A protein surface made of small side chains, exposed backbone and scattered hydrophobic groups poses a mixed chemical problem: a partner has to cover the nonpolar parts while replacing the hydrogen bonds that the polar parts make with water. The site considered here is such a surface, on an Agromyces transcriptional regulator, the AbiEi antitoxin of a type IV toxin–antitoxin system.

The target sequence is: MDDWEVRRVAVFGARDAAVRTSSAETRSSHVRVRRGIYVDNSDWAEKEREARHFVRMQTVSASMRSAPVFSHQSAALIWGLPVVGVPLQVQLIAAGRVGVRSQRGIRWHNDALRDSEIAEVGGFLVTNLERTLVDLARACTFPSAVAALDAGIRTSFESPVAGRVRGVEPARLGELVNAAARRRGVRAARRAVAFADARSGSAGESVSRANLHLLGFPAPELQVPFRRDDGGFDIVDFDWPALGRFGEFDGRGKYLRDEYTAERTIEEIVLAEKDREDRIRRHRPLGVRWGWDVALEPMKLHRHMVMHGFHPAG

The starting design, a 66-residue minibinder, is: MKFIRIRNFKIDGLSARIKIIEFGGSIYVWIFIRSDSDTLVQYFIKIDKNGKVTASNVIPPRNRKK

Every structure and outcome below reflects how a predictive model sees the interface, and none comes from an experiment. Each candidate is made by swapping binder residues in the parent, the best design so far, which at first is the starting design.

The first candidate is V41I+N63D. In the parent, Val41 on strand 4 rests against target Ala14, and the loop residue Asn63 against target Lys47. Predicted binding is essentially unchanged. The binder shifts, neither new residue keeps a steady contact, and hydrogen bonds to target Gln58 disappear, which suggests that these interactions are dispensable.

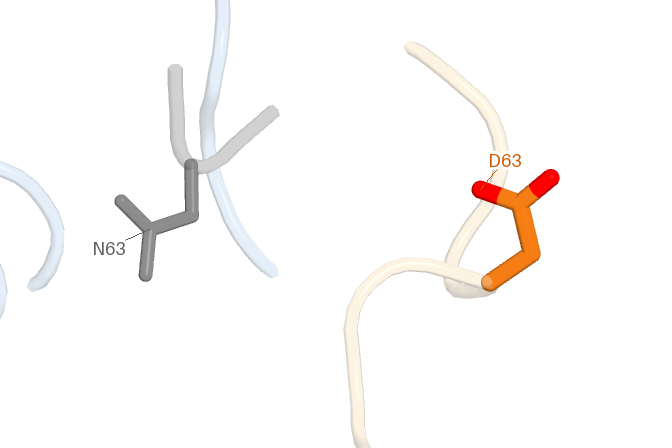
The N63D site, with the old binder laid onto the new pose, the old side chain gray and the new one orange; target residues, blue in other close-ups, are too distant to be drawn. These views use one predicted model apiece and draw its polar contacts as dashes; only those that persist from model to model count as bonds in the text.

L14F+F32V alters Leu14 on strand 2, which has no persistent partner, and Phe32 on strand 3, which covers target Ser61 and Ala62. This candidate is a far poorer predicted binder and cannot be placed reliably. Valine may be too small to cover that stretch of helix, although the effect of Phe14 cannot be separated.

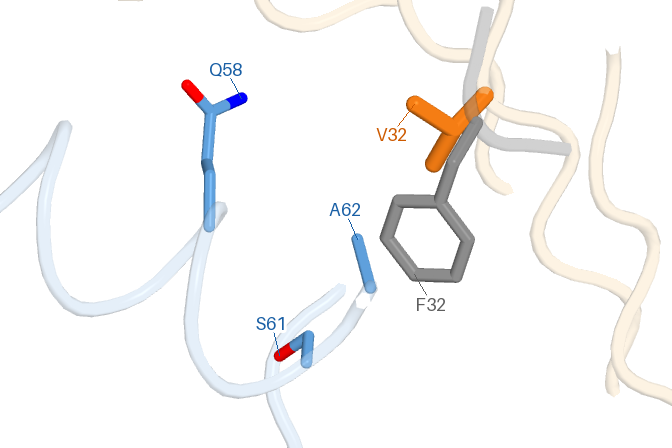
F32V laid onto the parent's pose, with target Gln58, Ser61 and Ala62.

I6A shortens a strand 1 side chain that lies against target Arg65. In silico, the candidate performs much like the parent. Ala6 only grazes the arginine, and the shifted binder loses hydrogen bonds to target Ser63 and Gln58 while its Trp30 gains contact with target Ala67. These changes may offset one another.

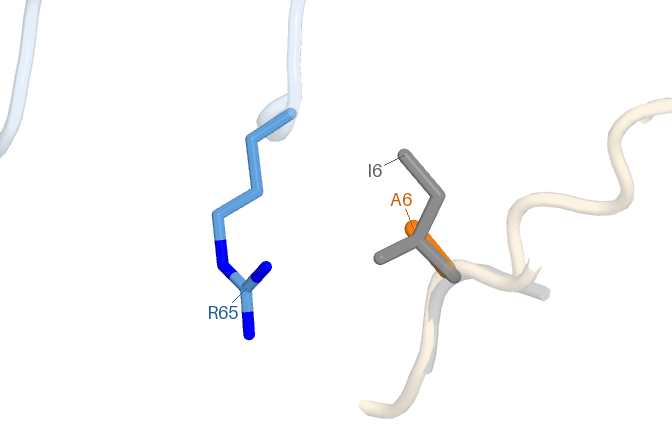
I6A beside target Arg65, with the old binder laid onto the new pose.

Both swaps in Y28R+F32L fall on strand 3, where Tyr28 meets target Glu120 and Phe32 meets target Ser61 and Ala62. The pair is predicted to destabilize the complex severely, leaving no dependable pose. Arginine could in principle pair with the glutamate, but losing the flat aromatic surfaces plausibly costs more.

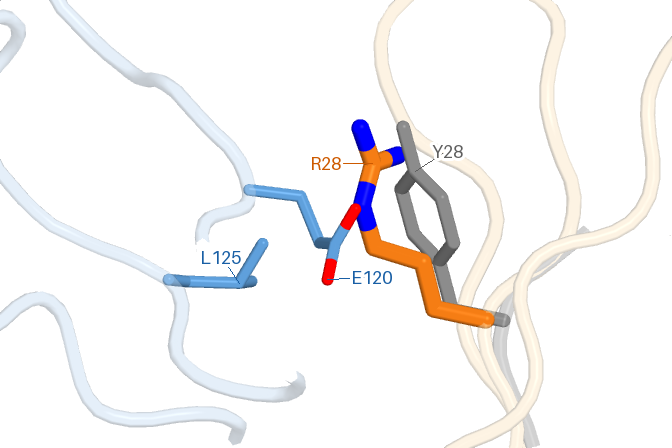
Y28R laid onto the parent's pose, with target Glu120 and Leu125.

N63D+K65R changes the binder's tail, where Asn63 touches target Lys47 and Lys65 has no regular contact. The result is neither a better nor a poorer predicted binder. Asp63 forms a salt bridge with that lysine, while the new Arg65 lies against the like-charged target Arg257. Attraction and repulsion may cancel, or the tail may simply matter little.

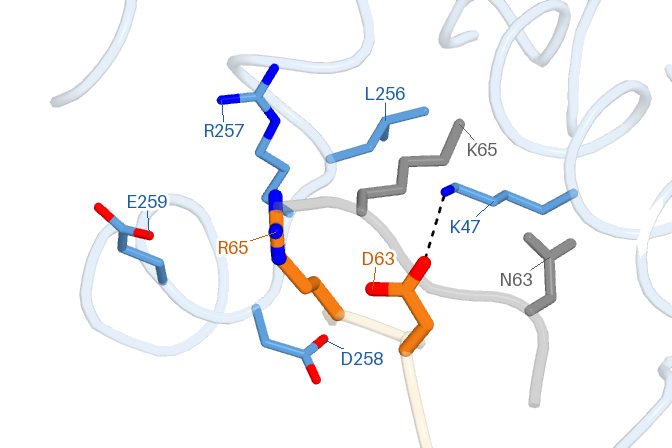
N63D and K65R with target Lys47, Arg257 and neighbouring residues, the old binder laid onto the new pose.

F3P replaces the strand 1 ring that leans on target Arg65. The predicted stability of the complex stays about level. Pro3 contacts target Ser66 instead, and binder Val58 and Pro60 lose their contacts with target Gln58. Position 3 apparently does not need an aromatic group.

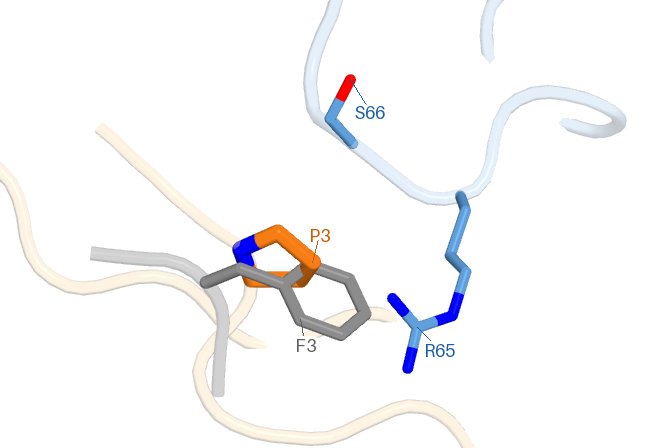
F3P with target Arg65 and Ser66.

W30L+N57L involves Trp30 on strand 3, which hydrogen-bonds to the backbone of target Gly123 and lies against target Leu125, and Asn57, a loop residue that brushes target Phe12 and Gly13. The candidate underperforms badly in silico, with no credible placement. Leucine lacks both the breadth and the NH donor of the indole, making position 30 the likelier cause, though it is not isolated here.

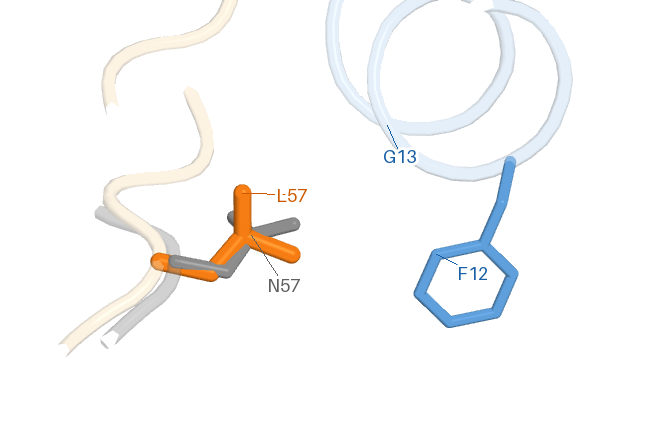
N57L laid onto the parent's pose, with target Phe12 and Gly13.

M1A+N63D modifies both ends of the binder, where Met1 contacts target Leu125 and Asn63 contacts target Lys47. It is a poorer predicted binder, and its pose is uncertain. Since N63D is tolerated in other pairings, suspicion falls on alanine's shorter reach toward the hydrophobic patch.

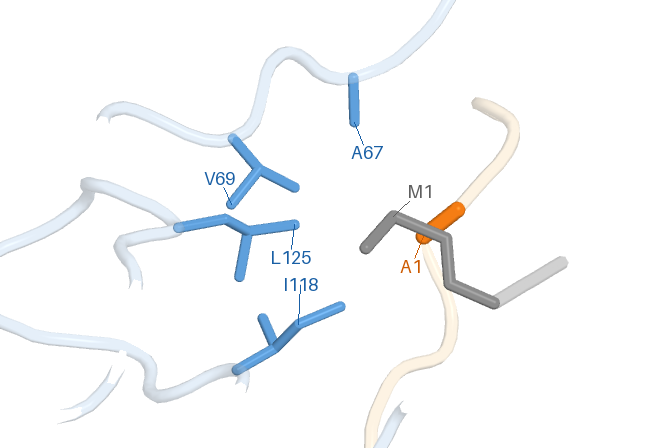
M1A with target Ala67, Val69, Ile118 and Leu125.

In F32E+F44P, the outgoing residues are Phe32, over target Ser61 and Ala62, and Phe44 of strand 4, over target Glu120 and Gly123. The swaps are predicted to destabilize the complex greatly, and no clear binding mode emerges. Burying a carboxylate is costly and proline interrupts a strand's hydrogen bonding, so either could be responsible.

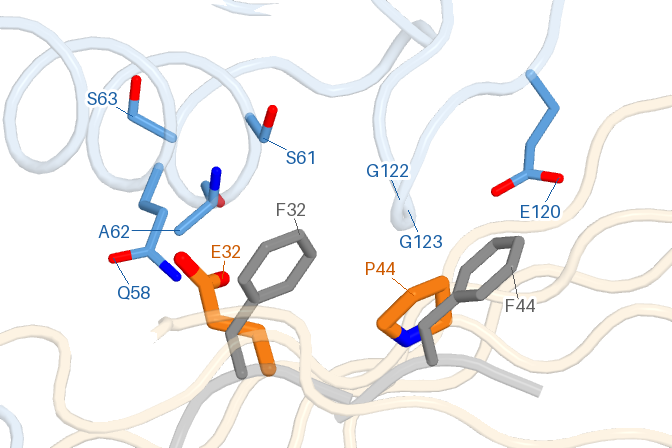
F32E and F44P laid onto the parent's pose, with target residues including Ser61, Ala62, Glu120 and Gly123.

I11L+K19E changes Ile11 on strand 1, in marginal contact with target Val6, and Lys19 on strand 2, which hydrogen-bonds to the backbone of target Ser61, Met64 and Ser66. A much poorer predicted binder results, without a well-defined pose. The charge reversal is the more probable cause, because backbone carbonyls need a donor and glutamate offers only acceptors.

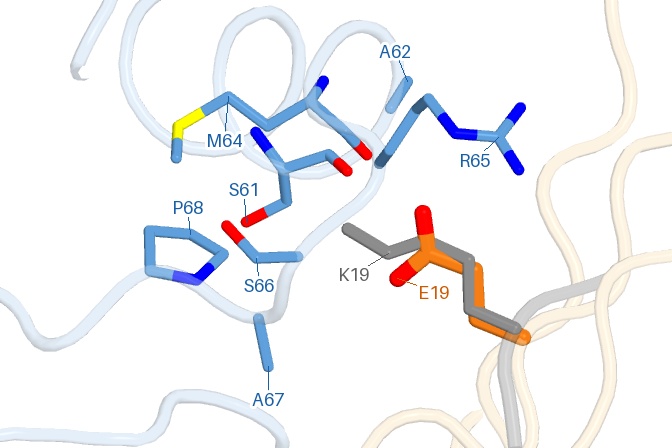
K19E laid onto the parent's pose, with target residues including Ser61, Met64 and Ser66.

I6F+K19R exchanges the same backbone-binding lysine, together with Ile6, the neighbour of target Arg65. This candidate outperforms the parent in silico and takes its place. Phe6 reaches target Met64 as well as Arg65. Arg19 hydrogen-bonds to the backbone of target Ser61, Met64 and Arg65 and to the Ser61 side chain, while lying along the loop up to target Ala67. The broad guanidinium donor and the larger ring probably outweigh contacts lost elsewhere as the binder shifts, but their shares are unknown.

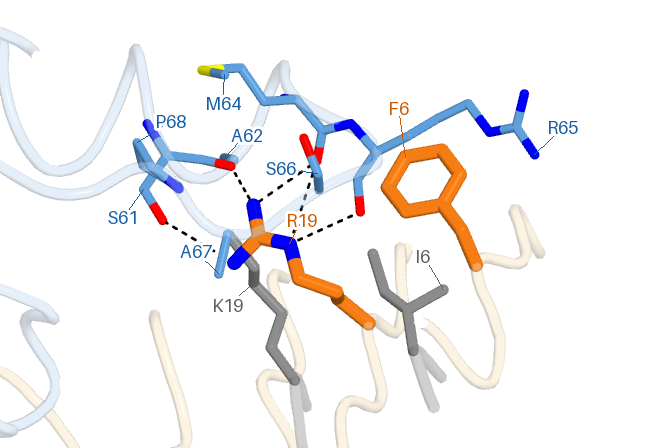
I6F and K19R with target Ser61, Ala62 and the stretch from Met64 to Pro68.

F23Y adds a hydroxyl to the strand 2 ring that sits against target Asp115 and Ile118. The swap is predicted to destabilize the complex sharply, and the binder no longer has a trustworthy position. The ring may occupy a snug site with no room for a hydroxyl, or no way to repay its desolvation.

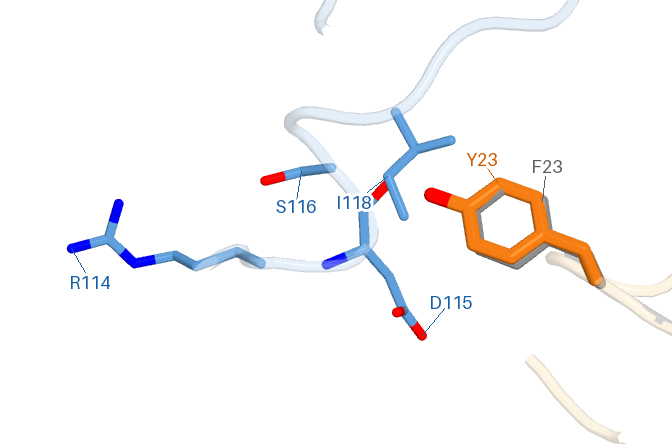
F23Y laid onto the parent's pose, with target Arg114, Asp115, Ser116 and Ile118.

L40H+F44E acts on strand 4, where Leu40 contacts target Gln58 and Ala62, and Phe44 contacts target Glu120 and Gly123. The candidate underperforms by a wide margin in silico and yields no reliable arrangement. Both swaps make a nonpolar face more polar, and Glu44 may also be repelled by target Glu120.

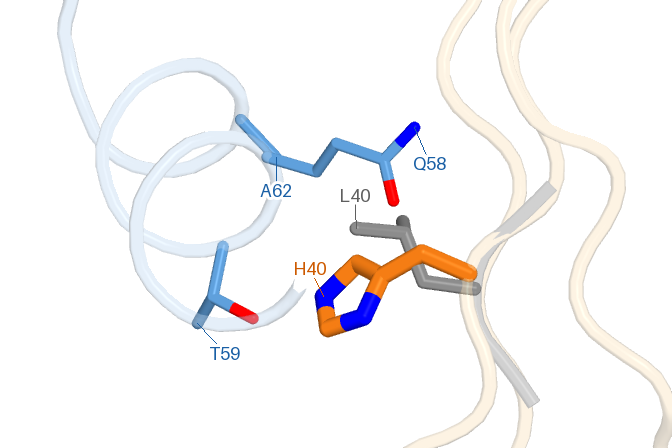
L40H laid onto the parent's pose, with target Gln58, Thr59 and Ala62.

V58Y enlarges a loop residue that, in the current parent, only skims target Gln58 and Gly122. It gives a better predicted binder and is carried forward. The pose shifts, but Tyr58 holds no consistent contact with the target, so the contacts do not explain the gain.

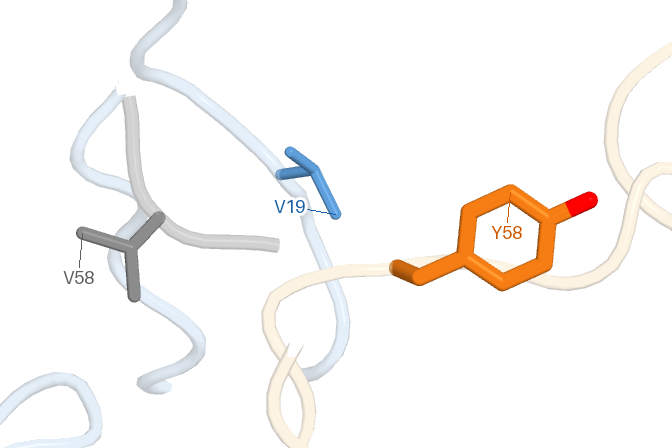
V58Y with target Val19, the old binder laid onto the new pose.

M1Y+D38E replaces Met1, which rests on target Leu125, and Asp38, a loop residue without a steady partner. The candidate is a far poorer predicted binder. Yet Tyr1 keeps that contact and adds hydrogen bonds to target Ala67 and Asp115, while Glu38 just reaches target Arg20. Elsewhere, binder Phe6 leaves target Met64 and binder Tyr28 leaves target Leu125. Local gains may therefore come at the expense of the wider fit, though the contacts hardly account for so large a loss.

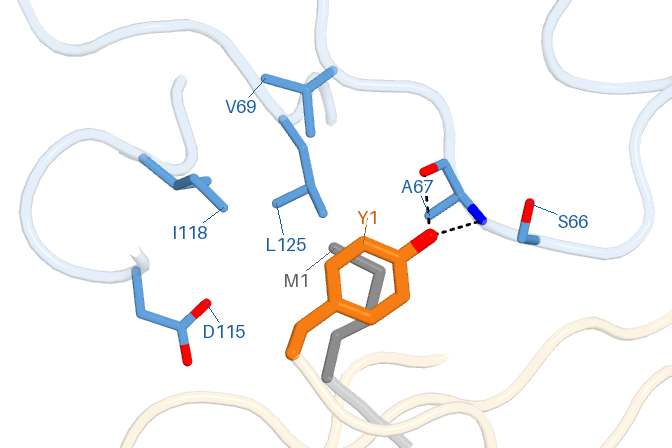
M1Y with target residues including Ala67, Asp115, Ile118 and Leu125.

F3L+A55T changes Phe3, against target Arg65, and Ala55 on strand 5, in faint contact with target Glu120. Together the swaps are predicted to stabilize the complex, and this candidate becomes the parent. Leu3 keeps the arginine contact, and Thr55 has no lasting partner. The benefit may be indirect: in the adjusted pose, binder Ser56 hydrogen-bonds to the backbone of target Gly122, and binder Tyr58 meets target Phe54.

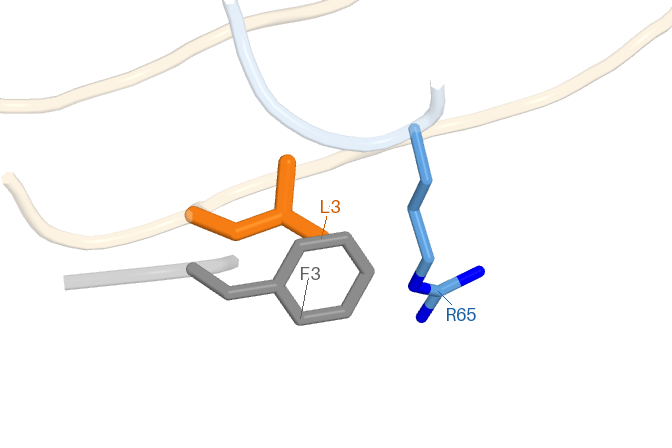
F3L beside target Arg65.

W30N puts a small amide in place of the indole that now spans target Ala67 and Leu125 and hydrogen-bonds to the Gly123 backbone. The candidate underperforms the parent in silico. Asn30 scarcely reaches that glycine, and although the shifted binder picks up other contacts, its Leu40 leaves target Ala62 and its Ser56 leaves target Gly122. A donor apparently cannot stand in for tryptophan without its reach and nonpolar area.

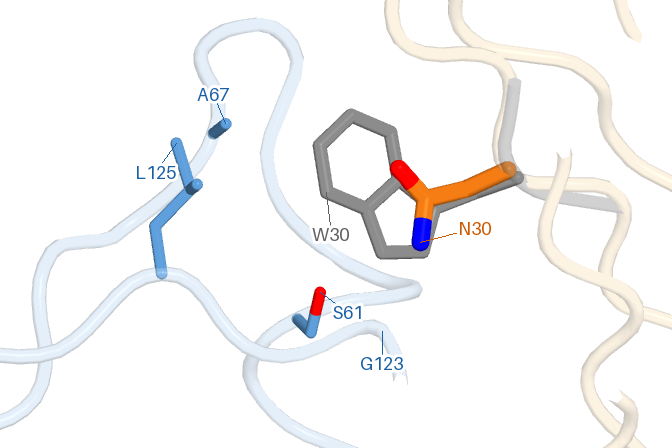
W30N with target Ser61, Ala67, Gly123 and Leu125.

The best design overall carries F3L+I6F+K19R+A55T+V58Y. It is a far better predicted binder than the starting design, and its interface is modelled with confidence.

Its sequence is: MKLIRFRNFKIDGLSARIRIIEFGGSIYVWIFIRSDSDTLVQYFIKIDKNGKVTTSNYIPPRNRKK

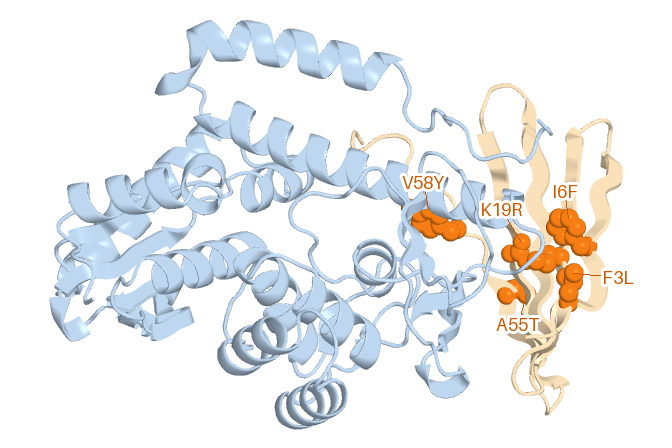
The whole final complex, with the target pale blue, the binder pale orange and the side chains that differ from the start as orange spheres.

For this target, the predictions favor a sheet of aromatic and aliphatic side chains combined with donors directed at exposed backbone. The clearest evidence concerns binder Phe23, best left without a hydroxyl beside target Asp115 and Ile118, and binder Trp30, which joins hydrophobic coverage to a hydrogen bond with target Gly123. Paired swaps suggest, less directly, keeping Met1, Tyr28, Phe32, Leu40 and Phe44 in the binder. Along the target segment from Ser61 to Ala67, the preferred combination is arginine at binder position 19 with phenylalanine at 6. Tyrosine is favored at binder position 58, where it ultimately lies against target Phe54, Phe124 and Val161, as is the pairing of binder Leu3 and Thr55.

Binder positions 3 and 41 and the tail appear more permissive. On the central face, the predictions argue against shrinking the aromatic residues, placing proline in strand 4, or bringing acidic groups up to the target's carbonyls or its Glu120. An added contact appears to be worth having only when the rest of the interface still fits.